Target, a response regulatory domain-containing protein: MIVDDHARFRAQAAELLRLERFSVVGTAETGAGGVELSRHLTPDLVLLDVALPDANGFDLVGAVHATGAAVVLTSSRSYHDYGTRVTDSGADGFISKAELTGEAIRSLLR

Starting binder, a nanobody (VHH): QVQLAESGGGLVQPGGSLRLSCSASGGNGRIHFSGWYRQAPGKQRELVASIITLPETETNYADSVKGRFTISRDNVEKRVYLEMNNLKPEDTAVYYCNAKAFRNEYWGQGTQVTVSS

This is the structural model for those sequences.
């Protein structure tokens, strides 16, 4: 599942995930929409944007985890820009949008 | 933190059957890979069977055990099983449960399986 408010990124991320043999079961444009859809669809993995119109993605990791999903945070900024905030959120991973590739996804599961 | 515990090992005659069980406890474990490895004396640890759930659900077996061993997972009980049928002396080893949850990898302590007449 993909939670991001940018239509072009959602389409690009969905295409990449499908090439990597993932099934994209849904997308959401807001943090609240993403959490609700995750409860309904019970995905195995959520790509969660840090910068959402209604929420900070770091604060949503716990709510998405409660649905049984793993959380990989995505951001236009790099991991280093956030200091300890990625680790402190409890997210299962982080990929900057500039580094979102098949290898980056495979590396999370290796 | 996830902790793995194996059970079901023992001594069995050639052609016999055993069922290994692996329980996972503790931690938030978003486990996407579960596997059984074995190590015989003087040999390297080898993958016997695995289940992945990401990117999609898939099982894999070592050629030496195909058609004799079956891996399965109970998502409700958080258990992974290895059903071993038609056991041979060469299946004698310590069997280890393994799990991966993204950056984390966990191992059990191992259970001895001995196939001897």
């Amino acid at each position: 599942m993909i939670v991001d408010d940018h239509a072009r990124f959602r389409a690009q991320a969905a295409e990449l995930l499908r090439l990597e043999r993932f099934s994209v079961v849904g997308t959401a444009e807001t943090g609240a929409g993403g959490v609700e859809l995750s409860r309904h669809l019970t995905p195995d993995l959520v790509l969660l944007d840090v910068a959402l119109p209604d929420a900070n993605g770091f604060d949503l990791v716990g709510a998405v985890h409660a649905t049984g999903a793993a959380v990989v945070l995505t951001s236009s900024r790099s991991y280093h820009d956030y200091g300890t905030r990625v680790t402190d959120s409890g997210a299962d991973g982080f990929i900057s949008k500039a580094e979102l590739t098949g290898e980056a996804i495979r590396s999370l599961l290796r | 933190q996830v902790q793995l515990a194996e059970s079901g090992g023992g001594l069995v005659q050639p052609g016999g059957s055993l069922r290994l069980s692996c329980s996972a406890s503790g931690g938030n474990g978003r486990i996407h890979f579960s596997g059984w490895y074995r190590q015989a004396p003087g040999k390297q640890r080898e993958l016997v069977a695995s289940i992945i759930t990401l990117p999609e659900t898939e099982t894999n077996y070592a050629d030496s055990v195909k058609g004799r061993f079956t891996i399965s997972r109970d998502n409700v009980e958080k258990r992974v099983y290895l059903e071993m049928n038609n056991l041979k002396p060469e299946d004698t080893a310590v069997y280890y449960c393994n799990a991966k949850a993204f950056r984390n990898e966990y191992w059990g302590q191992g259970t001895q399986v001995t196939v001897s007449s």

Numbering runs sequentially along each chain and follows no antibody scheme. All structures and binding changes here are computational predictions, not experimental observations.

The site on the target is a hydrophobic patch formed by strand residues L45 and A70, helix residues L108 and L109, and loop residue F22, bordered by the charged R21, D44 and D92. In the starting binder, F102 of CDR3 lies across this patch, and H32 of CDR1 rests on target L109. CDR2 places L54 and P55 against target F22, with E56 and E58 forming salt bridges to target R21. Binder R30, in CDR1, pairs with target D92 and hydrogen-bonds to target H65.

## Variant 1: E56L

The CDR2 mutation E56L leaves predicted binding about the same. Glutamate lies against target R21 and forms a salt bridge with it, whereas leucine only grazes that arginine. The ion pair seems to contribute little net benefit, as is common where water competes for charges. The starting sequence remains the working design.

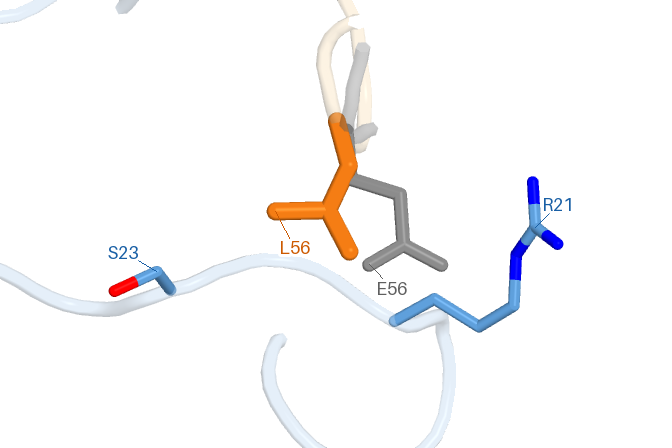
E56L near target R21 and S23, with the old side chain gray, the new one orange and target residues blue. Throughout, dashed lines are the polar contacts of just the one model drawn; the description keeps to bonds found in a majority of the models.

## Variant 2: T57P

T57P, also in CDR2, is predicted to improve binding. Neither threonine nor proline keeps a steady contact with the target, so contacts do not explain the gain. Proline restricts the backbone and may help hold the loop in a useful shape. P57 enters the working design.

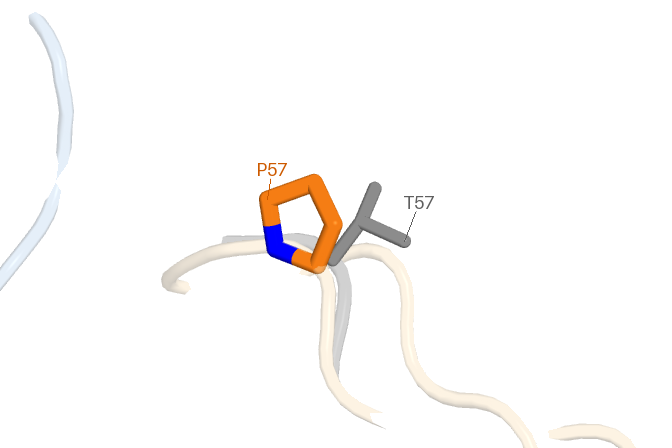
T57P, with no target residue near enough to be drawn.

## Variant 3: F102I and R103N

Together, the CDR3 mutations F102I and R103N are expected to enhance affinity. Phenylalanine contacts target L45, A70, D92, L108 and L109, and the smaller isoleucine keeps only D92 and L108. At binder position 103, an arginine that hardly reaches target L108 becomes an asparagine hydrogen-bonded to the backbone of target D92. Binder R30 also picks up target G68.

The new hydrogen bond may outweigh the lost packing, or isoleucine may simply fit more comfortably, but their effects cannot be separated. Both mutations are carried forward.

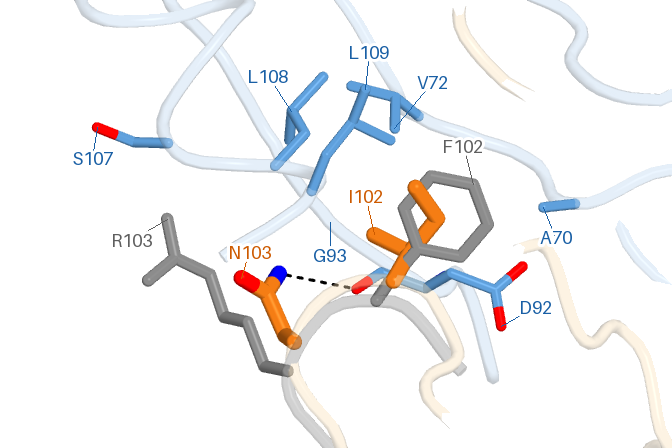
F102I and R103N with target A70, V72, D92, G93 and S107 to L109.

## Variant 4: H32Y and I102F

Combining H32Y in CDR1 with the reversion I102F gives a much poorer predicted binder. Tyrosine keeps the histidine's contact with target L109 and adds a hydrogen bond to its backbone. Phenylalanine regains target L45, A70 and L109. These added contacts do not account for the decline. The larger rings may carry a cost in fit, although neither can be blamed individually. The working design keeps H32 and I102.

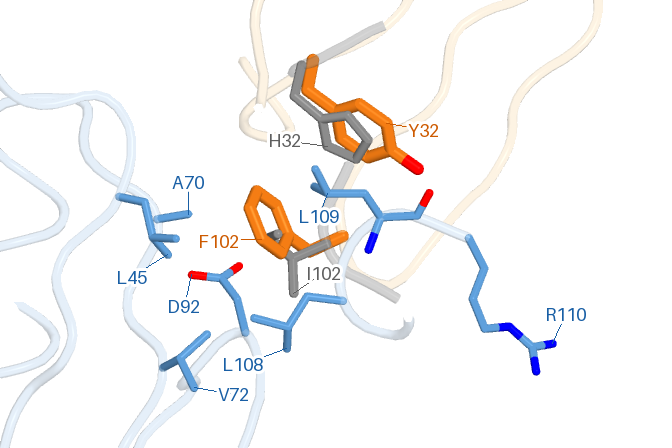
H32Y and I102F with target L45, A70, V72, D92 and L108 to R110.

## Variant 5: I102M and N103Y

With I102M and N103Y, the nanobody is far less likely to bind, by the model. Methionine retains target D92 and L108 and extends to L109. Tyrosine lies against target S107 and L108, with a main-chain hydrogen bond to the latter, but the asparagine's bond to the target D92 backbone is gone. Binder R30 gains a backbone hydrogen bond with target D92 and leaves G68.

Losing a short polar side chain at 103 or a compact branched one at 102 could each be costly. Neither mutation is kept.

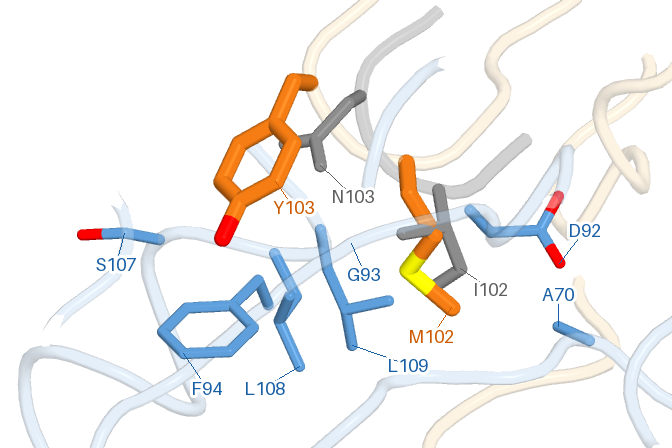
I102M and N103Y with target A70, D92 to F94 and S107 to L109.

## Variant 6: K100M

The CDR3 mutation K100M is predicted to impair binding severely. Lysine and methionine both just brush target L109 and R110, so the contacts offer no explanation. The lysine's charge may matter at longer range, or it may support the binder's own loop structure. K100 stays.

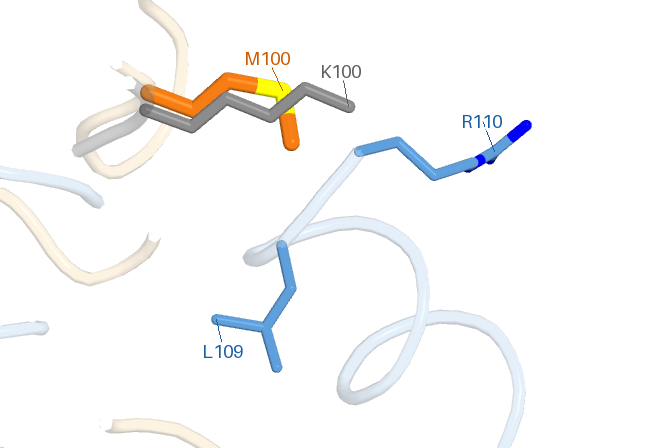
K100M beside target L109 and R110.

## Variant 7: I52R

I52R, in CDR2, yields a better predicted binder. Isoleucine has no lasting target contact, and the arginine sits near target R21, a pairing of like charges that would ordinarily be unfavorable. Elsewhere, binder I102 now reaches target L45 and A70. The benefit may therefore be indirect, with CDR3 settling more fully onto the hydrophobic patch. R52 joins P57, I102 and N103 in the working design.

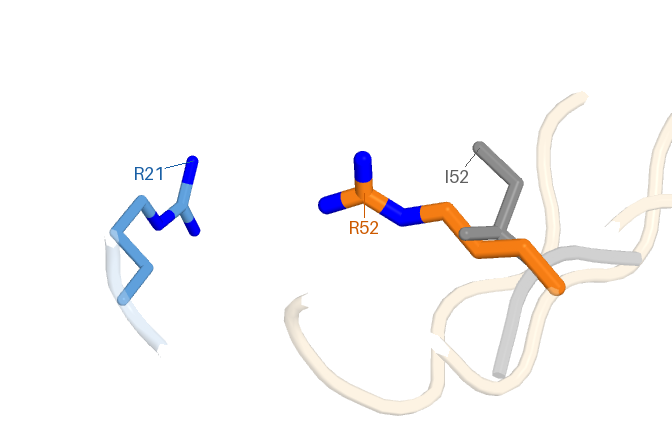
I52R beside target R21.

## Variant 8: I102Y

I102Y is expected to reduce affinity sharply. Like isoleucine, tyrosine touches target L45, A70 and D92, but it exchanges L108 for L109. Binder N103 loses the main-chain hydrogen bond that it makes with target L108 in the working design, and binder R30 loses target G68. A bulky ring with a polar tip plausibly shifts CDR3 away from that part of the helix. I102 is retained.

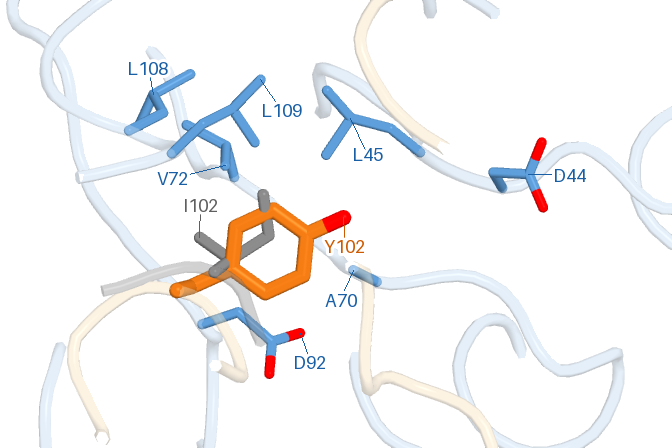
I102Y among target D44, L45, A70, V72, D92, L108 and L109.

## Variant 9: P55F

By the model, the CDR2 mutation P55F makes the nanobody much less likely to bind. In the working design, proline nestles against target R21, F22 and L109. The variant cannot be placed reliably on the target, so its contacts are unknown. Proline may both shape the turn and fit a space too small for phenylalanine. P55 stays.

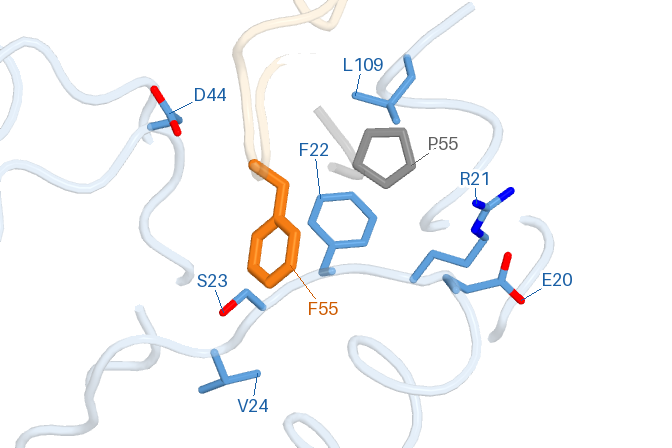
P55F, laid onto the earlier design's pose, with target E20 to V24, D44 and L109.

## Variant 10: E56Y

Expected affinity is essentially unchanged by E56Y. Tyrosine still lies against target R21, with a hydrogen bond in place of the salt bridge. Binder R52 is no longer close to that arginine and binder P55 stops touching it, while binder R30 gains a hydrogen bond to target H65. Together with E56L, this suggests that position 56 does not need a negative charge. With no clear gain, the working design keeps E56.

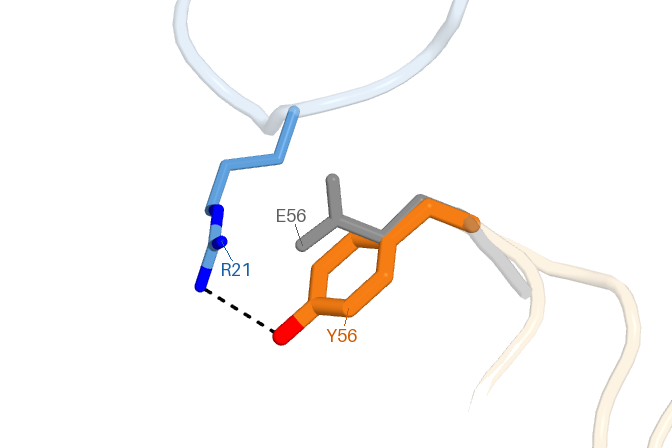
E56Y beside target R21.

## Variant 11: P55V and N103L

The pair P55V and N103L is predicted to impair binding greatly. It replaces the proline that rests on target R21, F22 and L109, along with the asparagine bonded to the backbone at target D92 and L108. No dependable arrangement of the complex emerges, so new contacts cannot be read. Valine lacks proline's ring constraint and leucine's side chain cannot form hydrogen bonds, and either could contribute. Both mutations are dropped.

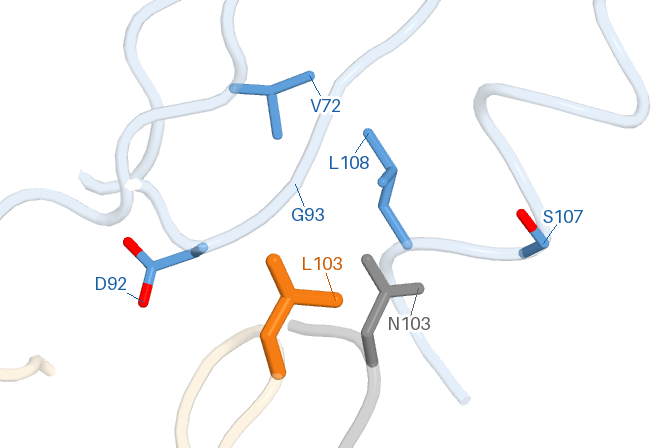
N103L with target V72, D92, G93, S107 and L108.

## Variant 12: L54F and E56M

L54F with E56M, both in CDR2, makes a poorer predicted binder. Phenylalanine keeps the leucine's contacts with target F22 and D44 but loses L109. Methionine touches target R21 without a salt bridge. Binder R30 also rearranges, giving up target H65, A70 and the D92 salt bridge for a salt bridge to target D44 and a hydrogen bond to the G68 backbone.

Since position 56 tolerates other uncharged residues, L54F is the likelier cause, though it is not tested alone. The working design is unchanged.

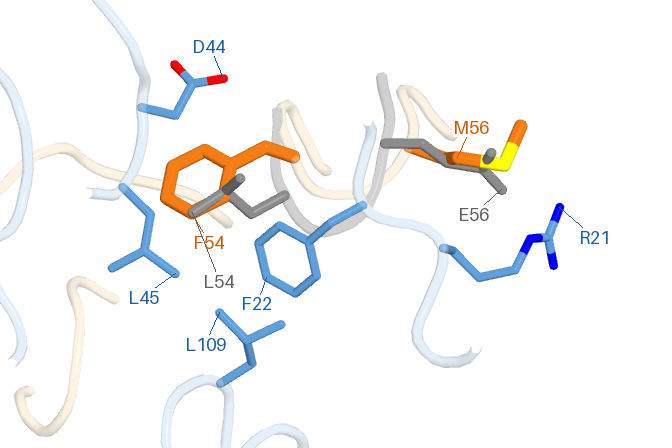
L54F and E56M with target R21, F22, D44, L45 and L109.

## Variant 13: R30N and K100A

A large drop in affinity is expected from R30N combined with K100A. Arginine stretches along target H65, G68, A69 and A70 and pairs with D92, while the short, neutral asparagine reaches only A70. Alanine loses the lysine's faint contact with target L109 and R110. The loss at position 30 is more visible, but K100M suggests that removing the lysine can be costly in itself. R30 and K100 both remain.

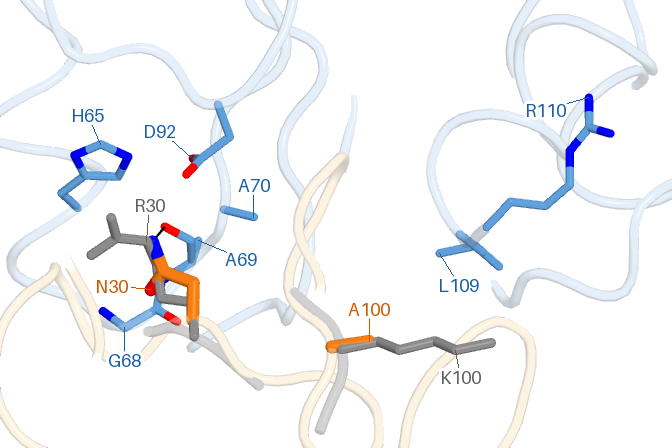
R30N and K100A with target H65, G68 to A70, D92, L109 and R110.

## Variant 14: K100Y

K100Y leaves the nanobody less likely to bind, according to the model. Tyrosine settles against target R110, where lysine only skims L109 and R110, and binder R52 is no longer near the like charge of target R21. Neither change looks harmful. Every replacement tried at position 100 removes a positive charge, which hints at a role for lysine beyond direct contact. K100 is kept.

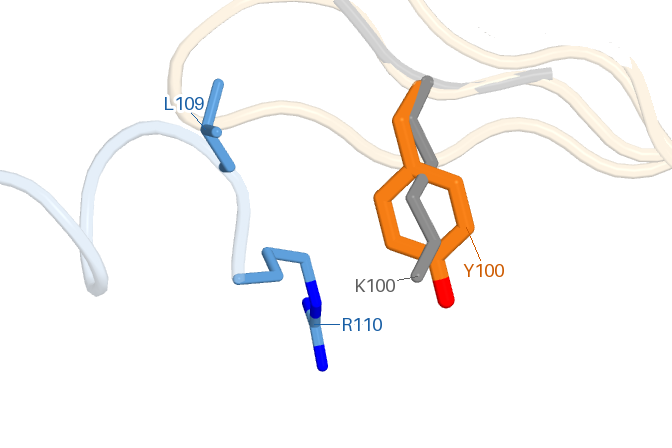
K100Y beside target L109 and R110.

## Variant 15: P55V and I102L

The variant carrying P55V and I102L is a far poorer predicted binder. In the working design, proline covers target R21, F22 and L109, and isoleucine covers target L45, A70, D92 and L108. The variant's placement is too uncertain to assign contacts. The same uncertainty accompanies the other replacements of P55, which points toward the proline and leaves the effect of I102L unresolved. Neither mutation is adopted.

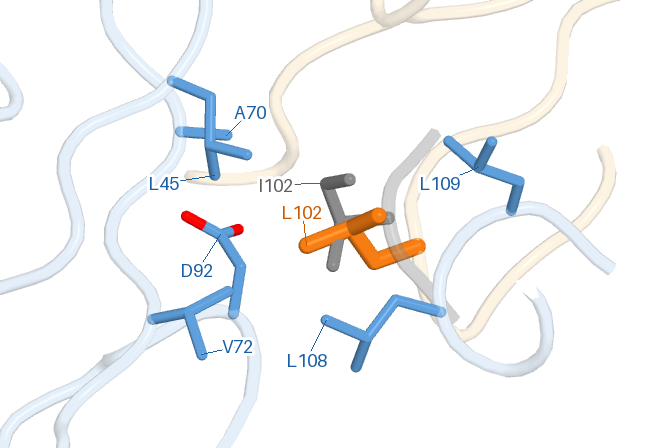
I102L among target L45, A70, V72, D92, L108 and L109.

## Variant 16: I102M

On its own, I102M is predicted to impair binding strongly. Methionine keeps target D92 and L108 and adds L109, but loses the strand residues L45 and A70. Binder R30 loses its salt bridge to target D92, and binder N103 loses its hydrogen bonds to target D92 and L108. The more rigid, branched isoleucine appears to position these surrounding polar interactions. Methionine may likewise have contributed to the decline in variant 5. I102 stays.

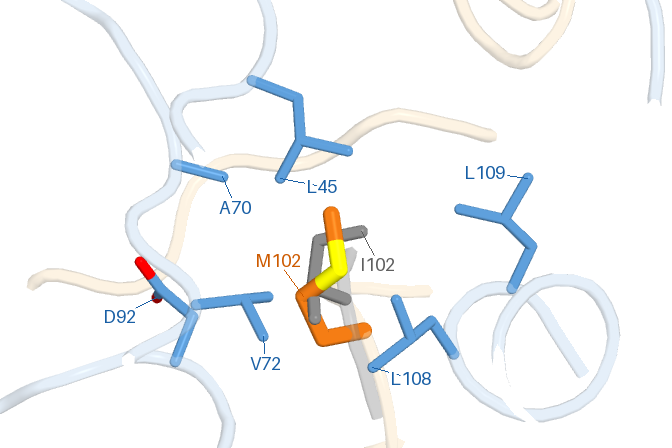
I102M among target L45, A70, V72, D92, L108 and L109.

## Variant 17: N103W

N103W is expected to reduce affinity. Tryptophan spreads over target G93, F94 and L108 and preserves the main-chain bond to L108, but gives up the hydrogen bond to the D92 backbone. Target L45 loses contact with binder I102 and gains it with binder L54, while binder R30 loses target G68 and the D92 salt bridge. The extra nonpolar surface apparently does not repay the disruption around that aspartate. The working design keeps N103.

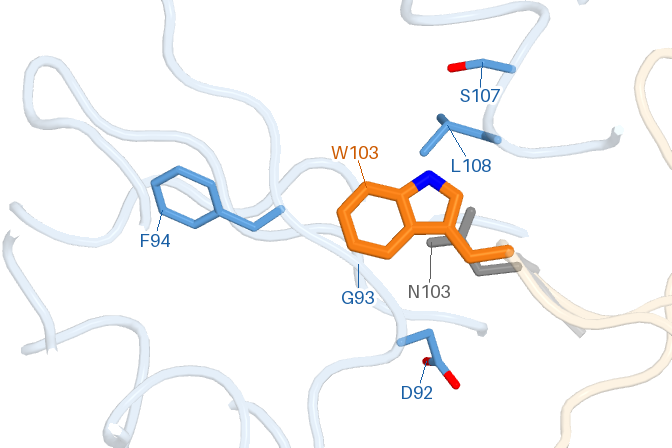
N103W with target D92, G93, F94, S107 and L108.

## What this target wants from a binder

The best design overall is variant 7, which carries I52R, T57P, F102I and R103N. It is a far better predicted binder than the starting nanobody, and its interface is modelled with confidence.

Final sequence: QVQLAESGGGLVQPGGSLRLSCSASGGNGRIHFSGWYRQAPGKQRELVASIRTLPEPETNYADSVKGRFTISRDNVEKRVYLEMNNLKPEDTAVYYCNAKAINNEYWGQGTQVTVSS

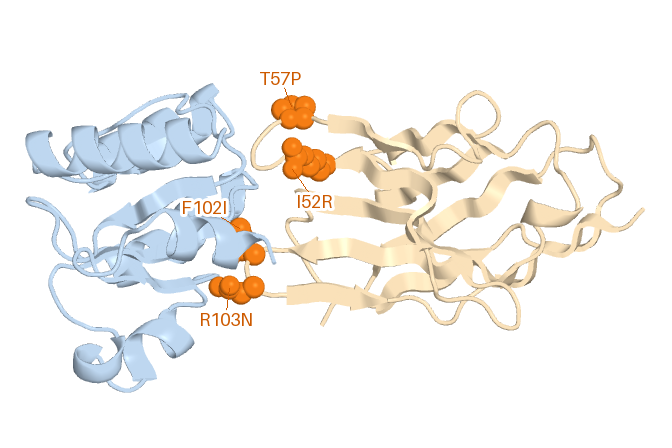
The whole final complex, with the target pale blue, the binder pale orange and side chains that differ from the start as orange spheres.

The predictions favor compact hydrophobic side chains on the patch, with polar contacts at its rim. In CDR3, this means isoleucine at 102 against target L45, A70 and L108, beside an asparagine at 103 that bonds to the target backbone. In CDR1, the long, positive R30 reaches target D92 and H32 rests on target L109, although neither is varied alone.

In CDR2, the predictions favor keeping L54 and especially P55 against target F22 and L109. Binder R52 and P57 seem to help indirectly, and position 56 accepts glutamate, leucine or tyrosine about equally.

The changes to avoid, by the model, are replacing P55 or K100, putting methionine or tyrosine at 102, and putting a large aromatic residue at 103. Added contact is a poor guide here, particularly when it comes at the expense of the polar interactions with target D92.